Biochemist: The target is a thioredoxin domain-containing protein from Paenibacillus: MRKHPAFRRLTMGSVTVIELTEEDLIRKVGEREGEFAVLVYTPLCGTCKLALRMFGIVSEAIPGMAVYQCNINFAPMAVRTWNLTTVPSVLLFNEGQLIDRLNRIQSVDALFRFFKRETNGDT

The starting design is an 86-residue minibinder: QLDLDEDNIVLVFWVGSTRYQIYKDGSFLATDYELGRSTVELKNLNSKESVRRFRRKLAEEENGGDEDDEEEIDEEIEEILEQYNQ

How does it sit on the target?

Structural biologist: It has no reliable placement, so no contacts can be assigned. All structures and outcomes here come from computation, not from experiment.

Biochemist: What do the binder substitutions E62D, in the first helix, and E76V, in the second, do?

Structural biologist: Neither glutamate has a known partner. Predicted binding is weaker, and the binder remains unplaced, leaving no contacts to explain why.

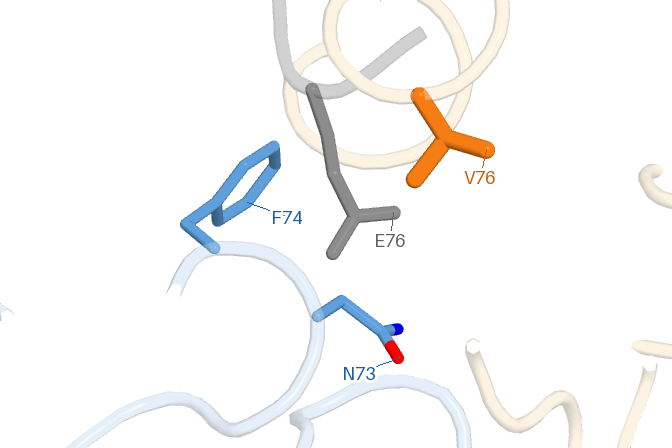
E76V near target Asn73 and Phe74, with old side chains gray, new ones orange and target residues blue. The close-ups each come from a single predicted structure, whose polar contacts are dashed; some don't hold up in repeat predictions, and the text doesn't count them.

Biochemist: What about R19A, in the second strand, with E34W, in a loop?

Structural biologist: Again the old residues have no defined contacts. Exchanging these charges for nonpolar groups is predicted to be harmful, and no dependable pose emerges.

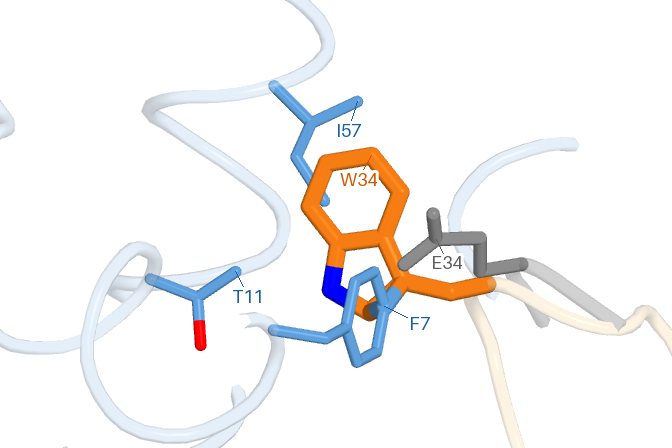
E34W with target Phe7, Thr11 and Ile57.

Biochemist: And G16I, in a loop, with I73Y, in the second helix?

Structural biologist: Both add bulk at positions with no established partners. Predicted binding weakens and the placement stays uncertain, so the starting design is still the parent sequence.

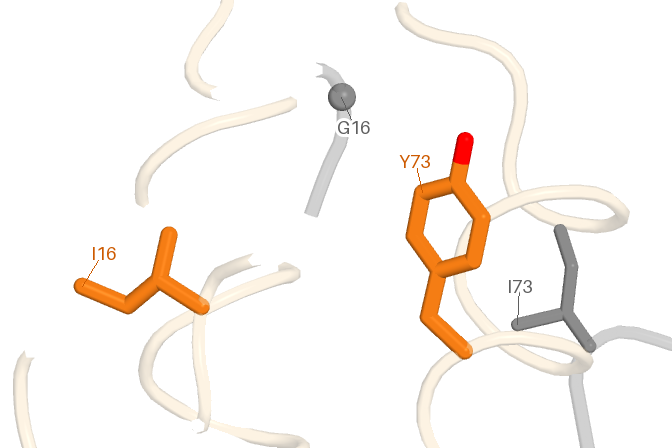
Close-up of G16I and I73Y.

Biochemist: How does Q1P, at the N-terminus, do with I80V, in the second helix?

Structural biologist: Neither Gln1 nor Ile80 has assignable contacts. Predicted binding is stronger, and this variant becomes the parent sequence. The binder now settles, with Val80 against target Asn73 and Pro1 making no lasting contact. The smaller valine may let the helix seat better, though proline could also contribute.

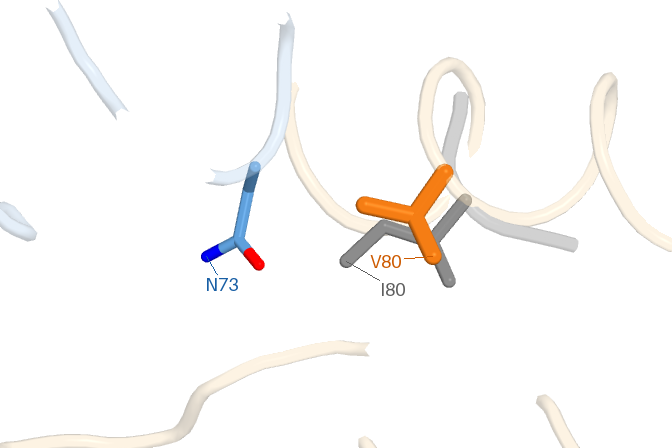
I80V with target Asn73.

Biochemist: What happens with E62L and E76Y?

Structural biologist: Binder Glu62 rests on target Leu44, while binder Glu76 hydrogen-bonds to target Asn71 and Asn73 and lies against Asn73 and Phe74. Predicted binding is much weaker, and the pose becomes unreliable. A bulky tyrosine probably cannot reproduce the carboxylate's bonds to the asparagine amides, although Leu62 may share the blame.

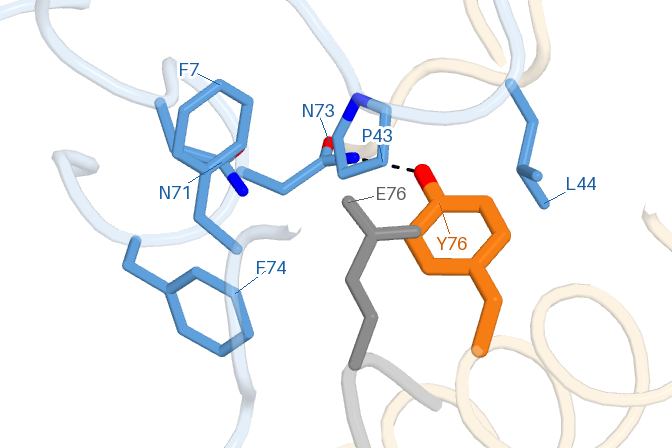
E76Y with target Pro43, Leu44, Asn71, Asn73 and Phe74.

Biochemist: Suppose E62D is paired with E82Q, in the second helix?

Structural biologist: Glu62 touches target Leu44, and Glu82 has no regular partner. The pair is predicted to be very harmful, leaving no clear placement. Aspartate keeps the charge but has less reach and favors helices less, either of which could matter.

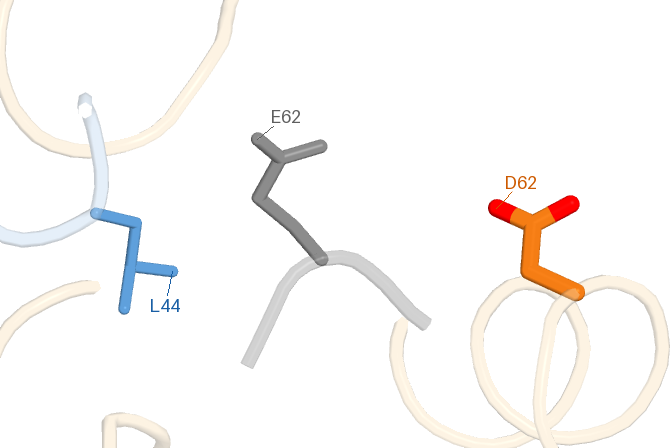
E62D with target Leu44.

Biochemist: What of G65F, between the helices, and D68E, in the second helix?

Structural biologist: Neither old residue consistently meets the target. Predicted binding is much stronger, and both substitutions are carried forward. Phe65 only grazes target Leu44, Glu68 makes no stable contact, and binder Asn63 stops resting on Leu44. The contacts do not explain so large a gain.

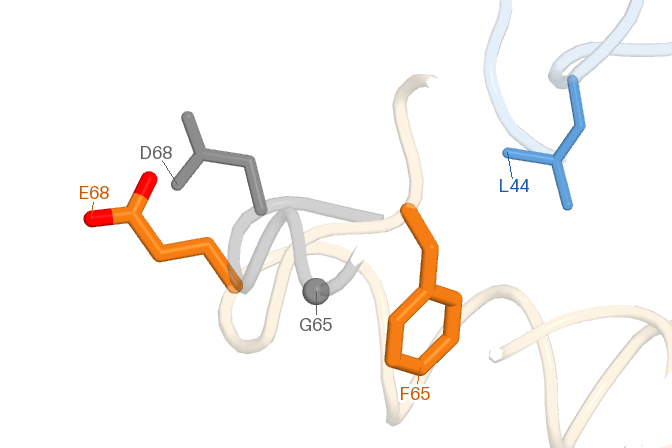
G65F and D68E with target Leu44.

Biochemist: How about S17N, in a loop, with Q83F, in the second helix?

Structural biologist: Binder Ser17 brushes target Cys45 and Val87, and binder Gln83 lies against target Pro76. Here predicted binding is far weaker, with no trustworthy pose. Either larger side chain might crowd the interface.

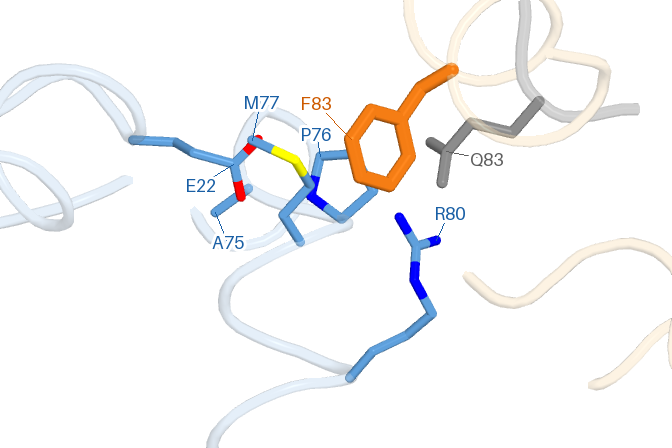
Q83F with target Glu22, Ala75, Pro76, Met77 and Arg80.

Biochemist: And I73M with E79Y, both in the second helix?

Structural biologist: Binder Ile73 sits against target Leu44, and binder Glu79 against target Lys3 and Phe74. The variant is predicted to be harmless but no better, so the parent sequence stays. Met73 loses the leucine contact, Tyr79 lies on target Phe74 and Pro76, and binder Glu34 reaches target Thr47. Gains and losses may cancel.

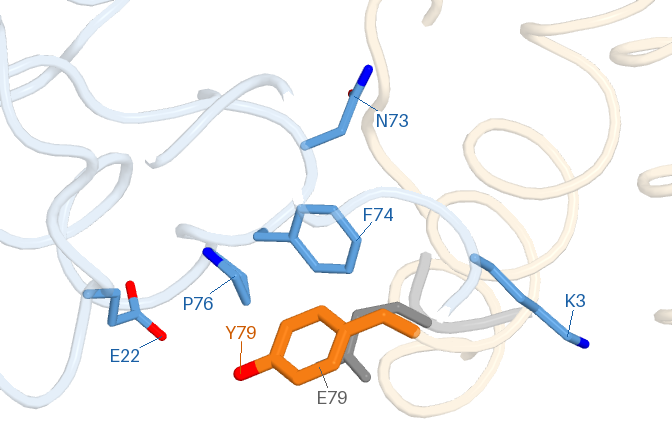
E79Y with target Lys3, Phe74 and Pro76.

Biochemist: What if Q83F comes with V12Q, in the first strand?

Structural biologist: Val12 has no persistent target contact, while Gln83 meets target Pro76. Predicted binding is much weaker, and the placement is lost. Phe83 is a recurring suspect, but a polar glutamine could also unsettle the binder's sheet.

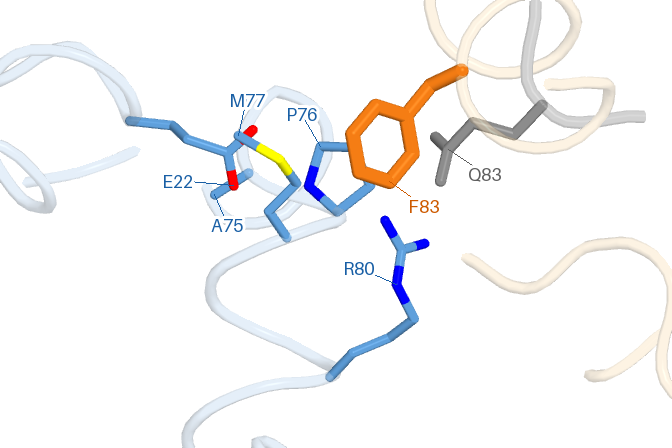
Q83F with target Ala75, Pro76 and Met77.

Biochemist: What do E76A and V80K do?

Structural biologist: Glu76 bonds to target Asn71 and Asn73 and touches Phe74, and Val80 rests on Asn73. Together they are predicted to be very harmful, and the binder has no settled position. Alanine cannot make those side-chain hydrogen bonds, and a long, charged lysine may fit poorly where valine sat.

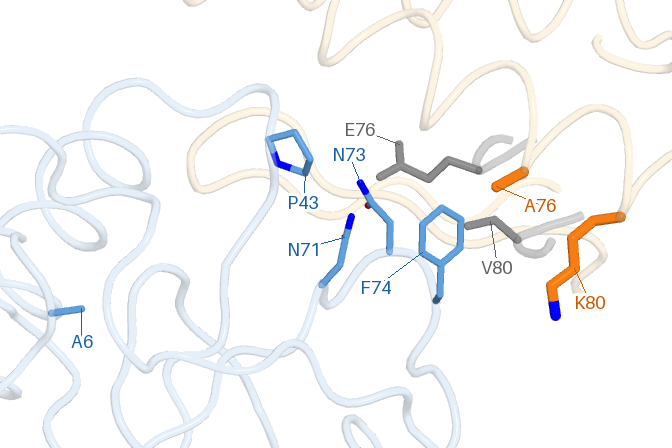
E76A and V80K with target Asn71, Asn73 and Phe74.

Biochemist: What about D5S, near the N-terminus, and R55S, in the first helix?

Structural biologist: Asp5 has no regular partner, and Arg55 just skims target Asn73. Predicted binding strengthens, giving a new parent sequence. Neither serine holds a target contact, but the binder shifts. Its Trp14 now lies on target Asn73, its Val15 lies on target Leu44, and its Gly16 forms a backbone-to-backbone hydrogen bond with that leucine. In exchange, binder Trp14 loses a bond to the backbone of target Thr85, binder Arg19 leaves Thr85, and Gly16 loses its bond to target Thr42. Removing the long arginine may allow this reseating, though it is not changed alone.

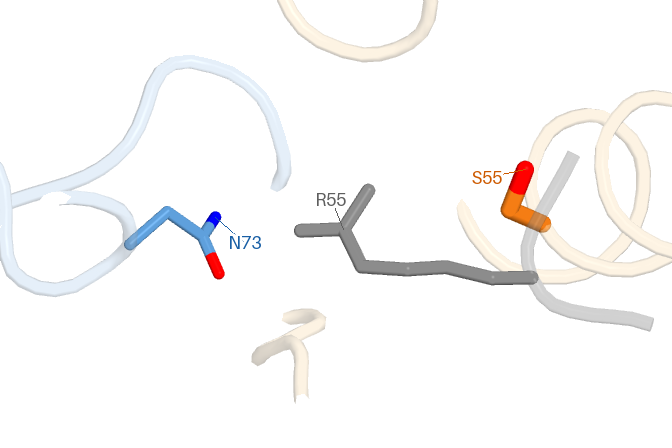
R55S with target Asn73.

Biochemist: And G16I with N63L, in the first helix?

Structural biologist: Gly16 has that backbone bond to target Leu44, while Asn63 touches target Gly46 and hydrogen-bonds to its backbone. Predicted binding is far weaker, with the pose in doubt. Branched isoleucine may obstruct the close backbone approach that glycine permits, and leucine has no polar group to offer Gly46.

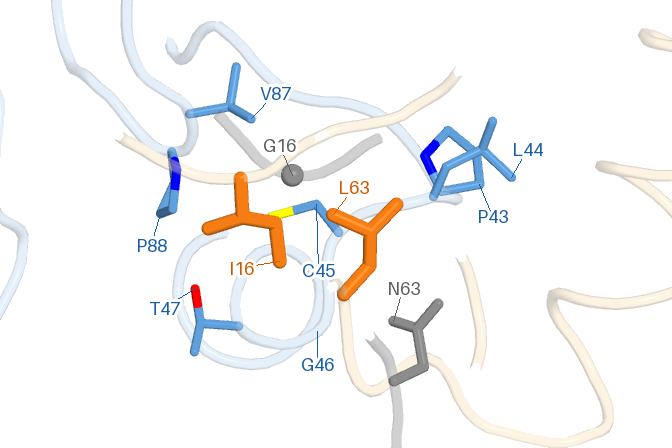
N63L and G16I with target Pro43, Leu44, Cys45 and Gly46.

Biochemist: How does N63M fare with E68Y?

Structural biologist: Asn63 bonds to target Gly46, and Glu68 has no lasting contact. Predicted binding is essentially unchanged, and the parent sequence is kept. Met63 spreads over target Leu44, Cys45 and Gly46, while Tyr68 finds no partner. Binder Glu62 gains contact with Gly46 and binder Gln83 bonds to the backbone of target Asn73, but binder Asp69 loses its salt bridge to target Lys49. The Asn63 hydrogen bond thus seems replaceable, perhaps by flexible packing.

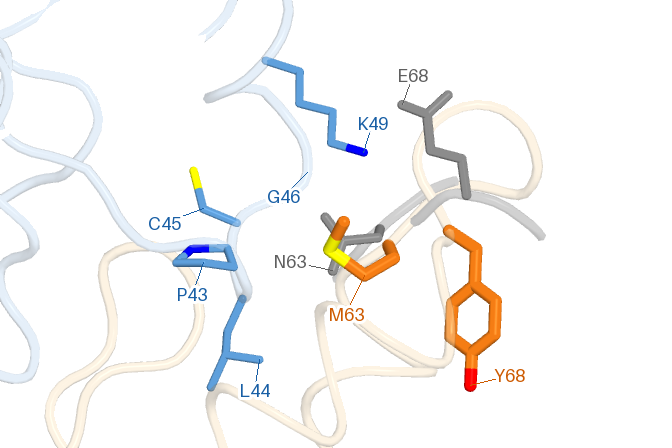
N63M and E68Y with target Leu44, Cys45, Gly46 and Lys49.

Biochemist: What about D32K and T39K, in the third and fourth strands?

Structural biologist: Neither old residue engages the target steadily. The pair is predicted to be helpful and joins the parent sequence. The lysines make no stable contacts either, but binder Ser17 gains a hydrogen bond to target Thr86, and binder Glu34 bonds to target Thr85 and touches Thr86. Binder Trp14 no longer rests on target Asn73. The benefit looks indirect, possibly from repositioning those loops.

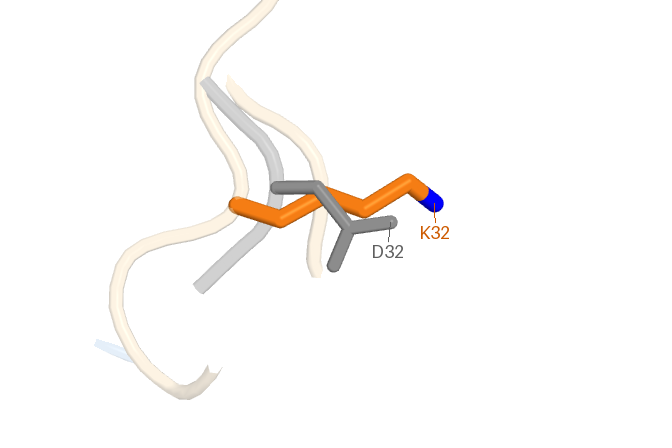
Close-up of D32K.

Biochemist: And A59L, in the first helix, with Q83F?

Structural biologist: Ala59 lightly touches target Leu44, as Gln83 does target Asn73 and Phe74. Predicted binding is much weaker. Leu59 does pack against Leu44, and Phe83 against target Phe74 and Pro76, but binder Ser17 and Glu34 lose their threonine hydrogen bonds and binder Glu62 leaves target Cys45. The added bulk may pry the rest of the interface away.

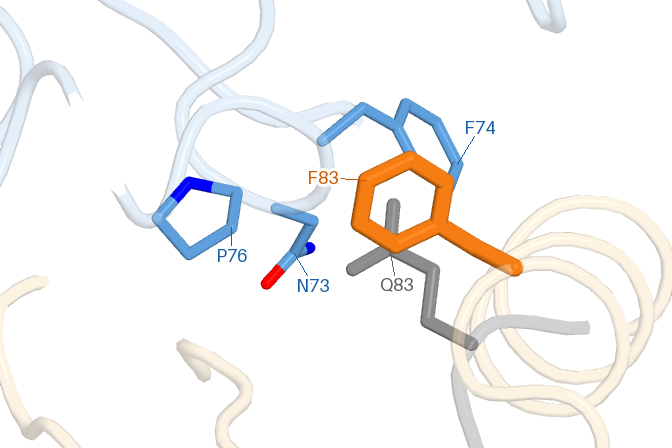
Q83F with target Asn73, Phe74 and Pro76.

Biochemist: Which design is best overall?

Structural biologist: The one carrying Q1P, D5S, D32K, T39K, R55S, G65F, D68E and I80V, with a confidently modelled interface and far stronger predicted binding than the start: PLDLSEDNIVLVFWVGSTRYQIYKDGSFLATKYELGRSKVELKNLNSKESVRRFSRKLAEEENGFDEEDEEEIDEEIEEVLEQYNQ

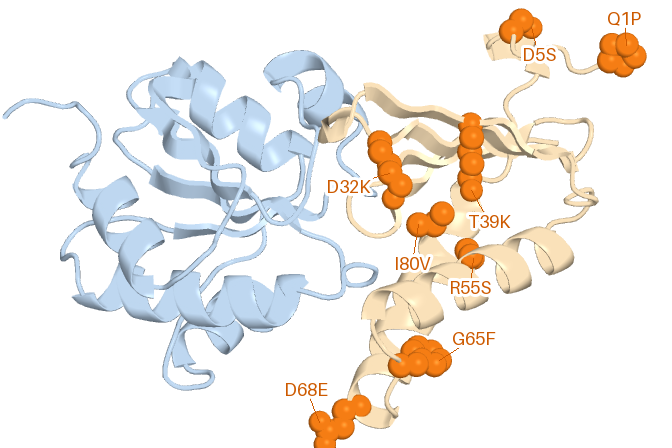
The final complex, target pale blue and binder pale orange, with side chains that differ from the start as orange spheres.

Biochemist: So what does this target want from a binder?

Structural biologist: The predictions favor covering target Leu44 with aliphatic side chains, here binder Val15, Ile73 and Ile77, and meeting its backbone with a glycine at binder position 16. Binder Glu62 and Asn63 offer hydrogen bonds to the backbone of the same target loop, though methionine appears tolerated at 63.

They also favor glutamate at binder position 76, bonding to target Thr42, Asn71 and Asn73, with compact Val80 against target Asn73 and Phe74. Binder Trp14 supplies a broad ring for target Ile72, Val79 and Thr85. Polar Ser17 and Glu34 on the binder pair with target Thr86 and Thr85, and acidic Asp69 and Glu72 with target Lys49.

They disfavor replacing binder Glu62 or Glu76, or adding bulk at Gly16 or Gln83. Every such variant has weaker predicted binding, although each includes a second substitution, so no single cause is isolated.